Student: The target is a bacterial DUF951 domain-containing protein, with this sequence: MIDKIQVGDILELPKKHPCGGNRWIVLFSGVDIKLKCEKCGRIVMLPRIEVRRKAKKVGEVNLEELLKYE

The starting binder is an antibody Fv, numbered sequentially along each chain: VH: EVQLLESGGGLVQPGGSLRLSCAASGFTFSDYDMSWVRQAPGKGLEWVSSITSISGYTYYADSVKGRFTISRDNSKNTLYLQMNSLRAEDTAVYYCARGLGIPFYDGDDEVVWGQGTTVTVSS VL: QAVLTQPASLSASPGASASLTCTLRSGLSVEKQLIYWYQQKPGSPPQYLLRYFSDSSKQQGSGVPSRFSGSKDASANAGILLISGLQSEDEADYYCMIQLGMLDVFGGGTKLTVL

Backbone model:
Amino acid sequence: MIDKIQVGDILELPKKHPCGGNRWIVLFSGVDIKLKCEKCGRIVMLPRIEVRRKAKKVGEVNLEELLKYE
Amino acid sequence: EVQLLESGGGLVQPGGSLRLSCAASGFTFSDYDMSWVRQAPGKGLEWVSSITSISGYTYYADSVKGRFTISRDNSKNTLYLQMNSLRAEDTAVYYCARGLGIPFYDGDDEVVWGQGTTVTVSS
Amino acid sequence: QAVLTQPASLSASPGASASLTCTLRSGLSVEKQLIYWYQQKPGSPPQYLLRYFSDSSKQQGSGVPSRFSGSKDASANAGILLISGLQSEDEADYYCMIQLGMLDVFGGGTKLTVL
Repeated sequence: MIDKIQVGDILELPKKHPCGGNRWIVLFSGVDIKLKCEKCGRIVMLPRIEVRRKAKKVGEVNLEELLKYE
Repeated sequence: EVQLLESGGGLVQPGGSLRLSCAASGFTFSDYDMSWVRQAPGKGLEWVSSITSISGYTYYADSVKGRFTISRDNSKNTLYLQMNSLRAEDTAVYYCARGLGIPFYDGDDEVVWGQGTTVTVSS
Repeated sequence: QAVLTQPASLSASPGASASLTCTLRSGLSVEKQLIYWYQQKPGSPPQYLLRYFSDSSKQQGSGVPSRFSGSKDASANAGILLISGLQSEDEADYYCMIQLGMLDVFGGGTKLTVL
């Protein structure tokens, strides 16, 4: 279970996105988490508690790189 | 079998209001994002609005922003579209569509369309 | 410039193949997009055909014949819907779609005529 979820974290989810990607960049971290698929850029909003339970942190990017990816 | 059935269409004057409903069955409605897509007569498909599954975040096409409100009632397996300040260019068949499931849960990821309900905005 | 551009019409003979294109505007790369395809027959709602990101990340819709397939032409910056062995019932409108962020964007559609 992830202790903290911060903007810029790269998370791996248990089910792949239909594009085949399984890494997601955290764009916003509140009661829900805004995630951007690293492979195709699809954005989803997921409940923080489920993200903490089911995701794994696998890396991070800095804020400047996030602005390049939007 | 997954089914979506729209209702609430009709004839309305410009400036009027309508509320569309979409009754869902055959899947766990609360696990899926839902959308409205419209098609004006003789024209192509245009995305109107989407709502996320659990937290109910809403998104709108610029053409309807501020006039239309998407909502859902997970206890009734029903999606809604409140349409206010209707204009002639809102005349279309309105389709309910099931989006993708949340990437935590088992379930199919197929897009499913309803049968559509017709909205006519005319004097 | 439209986000997705499809030719307005295309004709092909029964038994032949049709290649329907969905071209992305400059600034978008087809290689980074999951392309959805829908079929719509006159008087009916659209139906999901398939989606394609790559040969290893694709899905055929339930009950959709294998003669429908997706691909991409990177040099044209376009998604491709290939329909082989054309049958008269394939005469329909075909729409592509992509998801940009949280928004869905449709192409203008192609009317396929089978002559």

What site does it cover?

Tutor: It covers target loops around Pro18 and Cys40, and a strand running through Arg42 to Pro47, with Asp32 nearby. The structures and all effects on binding are a prediction model's presumably reasonable guesses, not measurements.

Student: What happens on mutating heavy-chain tyrosine 57 to arginine and light-chain arginine 51 to isoleucine?

Tutor: That variant is predicted to be severely damaging. Heavy-chain Tyr57, in CDR-H2, hydrogen-bonds to target Asp32 and lies against Met45, while light-chain framework Arg51 rests on target Pro18. The variant has no reliable pose, so its contacts are unknown, and either mutation could be responsible.

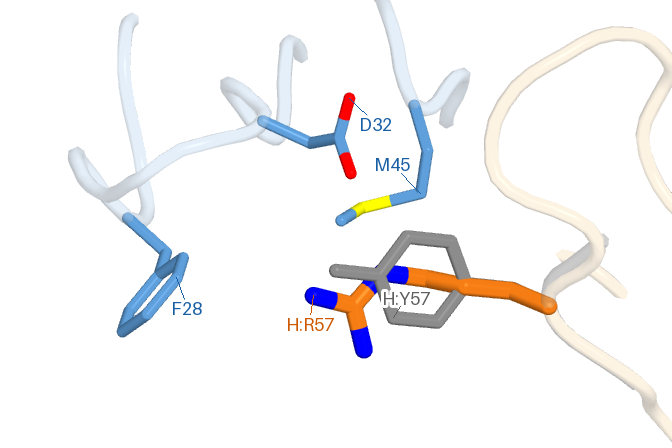
Heavy-chain tyrosine 57 to arginine is overlaid on the earlier pose, with the old side chain gray, the new one orange, and target Phe28, Asp32 and Met45 blue. In every panel, a dashed line is a polar contact in that particular model; the description keeps to bonds found in a majority of the models.

Student: What about light-chain phenylalanine 53 to glutamine with light-chain glycine 101 to glutamine?

Tutor: The pair is expected to reduce affinity. Phe53, in CDR-L2, covers target Cys19, Lys39 and Cys40, and the backbone of Gly101, in CDR-L3, hydrogen-bonds to target Arg42 and Ile43. Losing the aromatic cover may matter, but the variant cannot be placed with confidence.

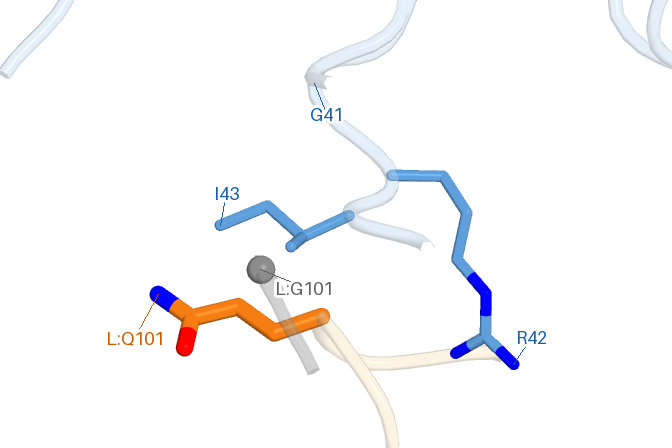
Light-chain glycine 101 to glutamine appears beside target Gly41, Arg42 and Ile43.

Student: And heavy-chain leucine 100 to histidine with light-chain methionine 102 to glycine?

Tutor: This is predicted to be highly damaging. Leu100, in CDR-H3, has no consistent target contact, whereas Met102, in CDR-L3, lies against target Lys34, Ile43 and Met45. Removing that hydrophobic side chain is a plausible cause, though the mutations come together and the new pose is uncertain.

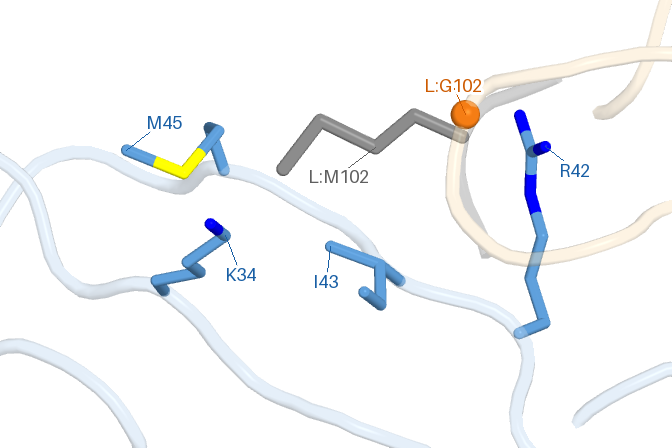
Light-chain methionine 102 to glycine is shown with target Lys34, Arg42, Ile43 and Met45.

Student: How does light-chain glutamine 33 to lysine fare?

Tutor: It is predicted to be advantageous, and replaces the starting design as the incumbent, on which subsequent variants build. In CDR-L1, Gln33 only grazes target Cys40, while the longer lysine hydrogen-bonds to the backbone of target Glu70. Heavy-chain Asp106 also gains a salt bridge to target Lys15, so the benefit may be partly indirect.

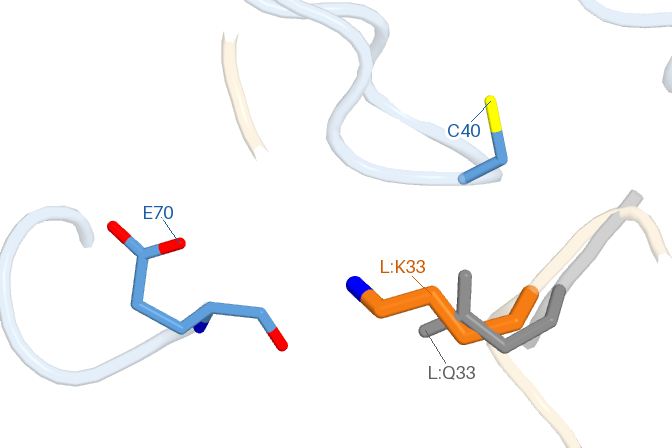
Light-chain glutamine 33 to lysine is drawn with target Cys40 and Glu70.

Student: What does heavy-chain tyrosine 57 to leucine do?

Tutor: Affinity is expected to fall. Leucine still touches target Asp32 and Met45, but loses tyrosine's hydrogen bond to Asp32 and its contacts with target Leu46 and Pro47. The salt bridge to target Lys15 also disappears. Hydrophobicity alone seems insufficient where a broad ring with a hydroxyl fits.

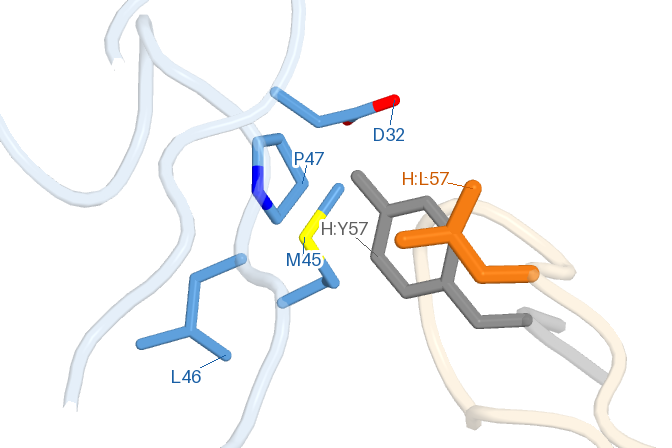
Heavy-chain tyrosine 57 to leucine appears among target Asp32, Met45, Leu46 and Pro47.

Student: What about heavy-chain isoleucine 102 to glycine with light-chain serine 54 to aspartate?

Tutor: Together they are expected to enhance affinity, and both join the incumbent. Neither old residue steadily contacts the target. Now Asp54, in CDR-L2, forms a salt bridge with target Lys39, and Gly102, in CDR-H3, brushes target Lys15.

The pose shifts: heavy-chain Leu100 meets target Pro18, and heavy-chain Pro103 reaches target Lys15 and Leu46. Salt bridges from heavy-chain Asp106 to target Lys15 and light-chain Asp104 to target Arg42 are lost. The gain could reflect the new charge pair, the repositioning or both.

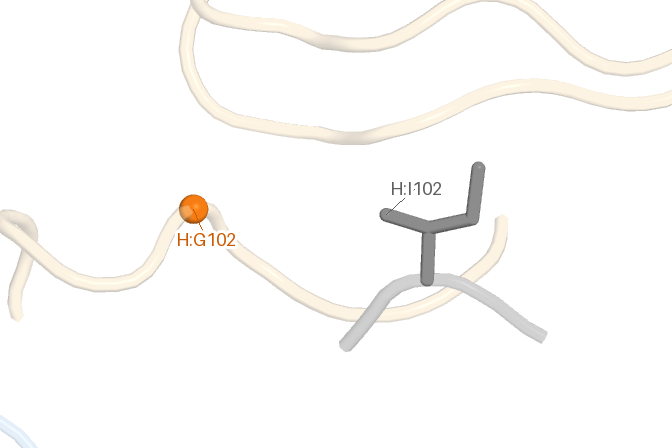
Heavy-chain isoleucine 102 to glycine is shown with the old binder overlaid on the new pose and no target residue close enough to draw.

Student: And light-chain glutamine 99 to glutamate with light-chain leucine 103 to aspartate?

Tutor: This variant is predicted to be advantageous and becomes the incumbent. In CDR-L3, Gln99 simply rests against target Arg42, while Glu99 adds a salt bridge to it and a hydrogen bond to target His17. Asp103 makes a backbone hydrogen bond to that arginine, which Leu103 hardly reaches. CDR-H3 contacts also rearrange, with heavy-chain Tyr105 replacing Leu100 against target Pro18. Negative charge appears to suit this basic patch.

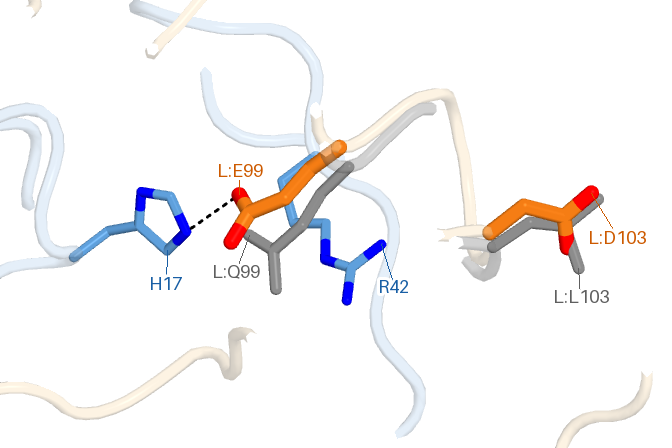
Light-chain glutamine 99 to glutamate and leucine 103 to aspartate are drawn with target His17 and Arg42.

Student: Suppose we change light-chain arginine 51 to tyrosine and light-chain glutamate 99 to glutamine?

Tutor: That is expected to reduce affinity. Tyr51 preserves the contact with target Pro18, but Gln99 loses the salt bridge to target Arg42 and the hydrogen bond to His17. The contacts of heavy-chain Tyr105 with target Pro18 and light-chain Asp103 with target Arg42 also go. The missing charge is the likelier cause, though it is not isolated.

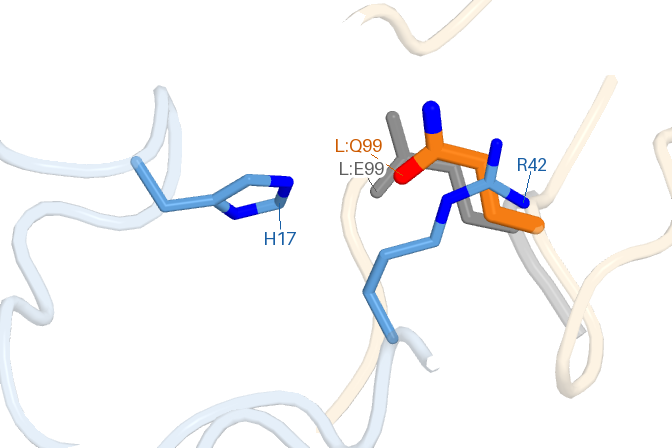
Light-chain glutamate 99 to glutamine appears beside target His17 and Arg42.

Student: How about heavy-chain glycine 102 to methionine with light-chain glycine 101 to tyrosine?

Tutor: The pair is predicted to be tolerated, leaving the incumbent unchanged. Heavy-chain Met102 gives up glycine's backbone hydrogen bond to target His17. Light-chain Tyr101 retains the backbone bonds to target Arg42 and Ile43 and adds packing against Ile43. Losses and gains may cancel, and neither glycine seems indispensable.

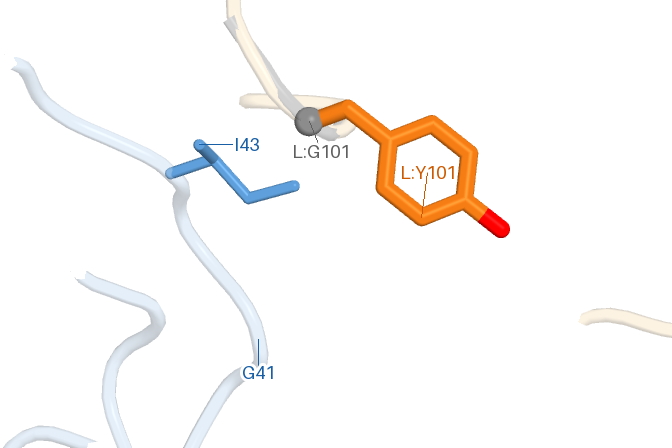
Light-chain glycine 101 to tyrosine is shown with target Gly41 and Ile43.

Student: What about light-chain phenylalanine 53 to tyrosine?

Tutor: Expected affinity stays about the same, so the incumbent keeps phenylalanine. Both rings cover target Cys19, Lys39 and Cys40. Tyrosine adds a hydrogen bond to the Lys39 backbone, which perhaps only repays the cost of taking its hydroxyl out of water.

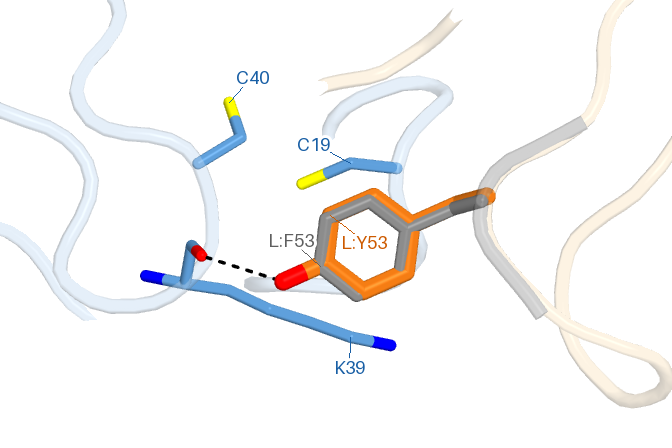
Light-chain phenylalanine 53 to tyrosine is drawn with target Cys19, Lys39 and Cys40.

Student: And heavy-chain tyrosine 57 to lysine with light-chain phenylalanine 53 to leucine?

Tutor: They are expected to reduce affinity sharply. Lys57 forms a salt bridge with target Asp32 but abandons target Met45, Leu46 and Pro47. Leu53 keeps target Lys39 but loses Cys19 and Cys40. A charge pair apparently cannot replace the packing these rings jointly supply.

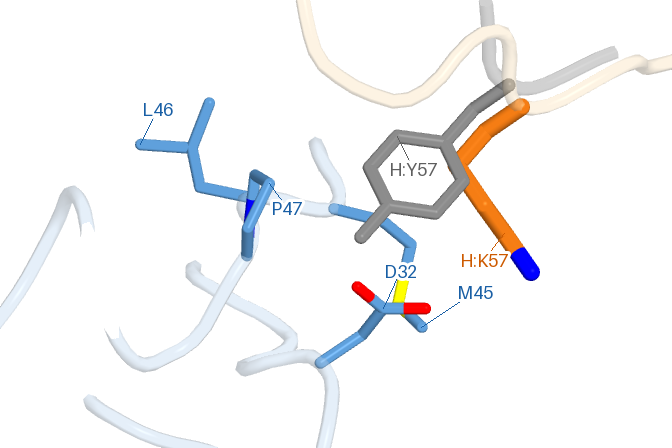
Heavy-chain tyrosine 57 to lysine appears with target Asp32, Met45, Leu46 and Pro47.

Student: What follows from light-chain lysine 32 to tryptophan and light-chain leucine 34 to histidine?

Tutor: This variant is predicted to be severely damaging. In CDR-L1, Lys32 only skims target Lys39 and Cys40, while Leu34 nestles against target Pro18 and Cys19. Tryptophan may crowd the edge, or histidine may be too polar, but there is no dependable pose to tell.

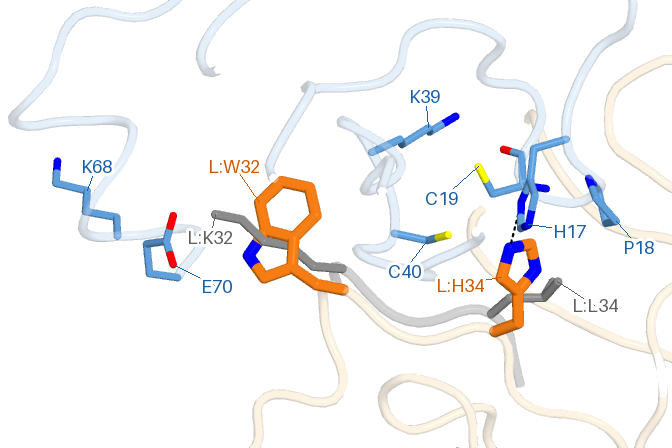
Light-chain lysine 32 to tryptophan and leucine 34 to histidine are shown with target residues including Pro18, Cys19, Lys39 and Cys40.

Student: What about light-chain glutamate 99 to glutamine with light-chain glycine 101 to tryptophan?

Tutor: The combination is predicted to be damaging. Trp101 keeps the backbone bonds and adds packing against target Ile43 and Glu70. Gln99 retains the hydrogen bond to target His17 here, but again lacks the salt bridge to Arg42. That shared loss strengthens the inference that the charge matters.

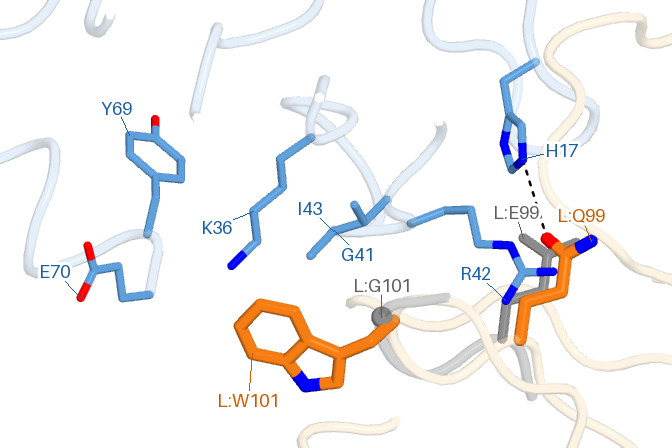
Light-chain glutamate 99 to glutamine and glycine 101 to tryptophan appear with target residues including His17, Arg42, Ile43 and Glu70.

Student: And heavy-chain glycine 101 to aspartate with heavy-chain proline 103 to phenylalanine?

Tutor: These CDR-H3 mutations are predicted to be tolerated, but are not carried forward. Asp101 turns a glancing contact with target Arg42 into a salt bridge and a backbone hydrogen bond. Phe103 keeps proline's contacts with target Trp24 and Val44 and adds Leu46. However, heavy-chain Phe104 loses that leucine and light-chain Asp103 loses that arginine, so the target may merely be exchanging partners.

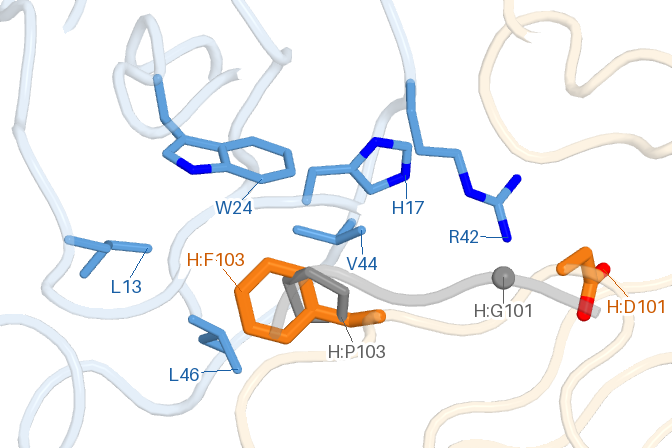
Heavy-chain glycine 101 to aspartate and proline 103 to phenylalanine are drawn with target residues including Trp24, Arg42, Val44 and Leu46.

Student: What does heavy-chain aspartate 106 to lysine do?

Tutor: It is predicted to be tolerated, and the incumbent stands. Asp106, in CDR-H3, now only brushes target Lys15, and lysine makes no lasting contact. Reversing the charge probably matters little at such a peripheral position.

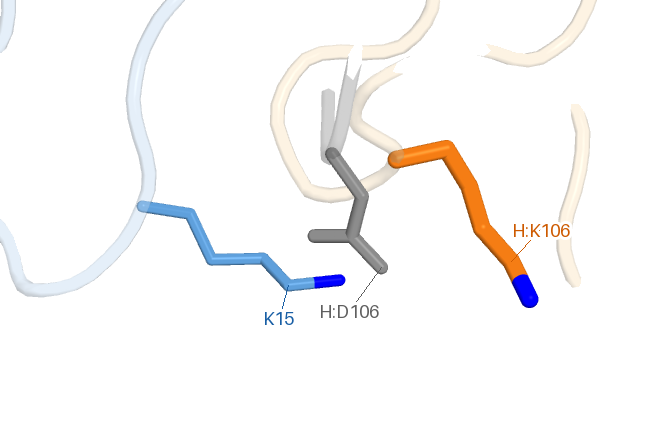
Heavy-chain aspartate 106 to lysine appears near target Lys15, with the old binder overlaid on the new pose.

Student: Which design ranks highest overall?

Tutor: It combines heavy-chain isoleucine 102 to glycine with light-chain glutamine 33 to lysine, serine 54 to aspartate, glutamine 99 to glutamate and leucine 103 to aspartate. Together these are expected to enhance affinity greatly over the start. In its confidently predicted interface, light-chain Lys33 bonds to the target Cys40 backbone and light-chain Asp104 again pairs with target Arg42, while the light-chain Asp54 salt bridge is absent.

Its sequence is: VH: EVQLLESGGGLVQPGGSLRLSCAASGFTFSDYDMSWVRQAPGKGLEWVSSITSISGYTYYADSVKGRFTISRDNSKNTLYLQMNSLRAEDTAVYYCARGLGGPFYDGDDEVVWGQGTTVTVSS VL: QAVLTQPASLSASPGASASLTCTLRSGLSVEKKLIYWYQQKPGSPPQYLLRYFDDSSKQQGSGVPSRFSGSKDASANAGILLISGLQSEDEADYYCMIELGMDDVFGGGTKLTVL

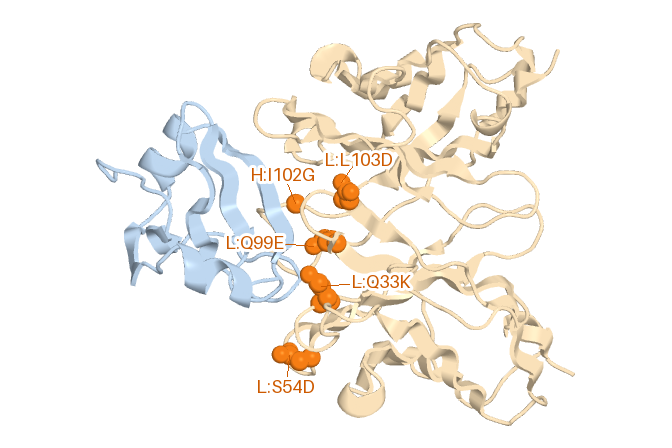
The whole final complex shows the target pale blue and the binder pale orange, with side chains that differ from the start as orange spheres.

Student: So what does this target want from a binder?

Tutor: The predictions favor negative charge beside target Arg42, especially light-chain Glu99, and CDR-L3 backbone bonds along that strand. They favor tyrosine at heavy-chain 57, spanning target Asp32 and Met45 through Pro47, and phenylalanine or tyrosine at light-chain 53 over target Cys19 and Cys40. Heavy-chain Pro103 and Phe104 supply further nonpolar packing, and light-chain Leu34 and Met102 look worth keeping, although that evidence comes from paired mutations.

They disfavor replacing heavy-chain Tyr57 or light-chain Phe53 with nonaromatic residues, and neutralizing light-chain Glu99. Extra contacts bring little predicted benefit when they displace existing ones.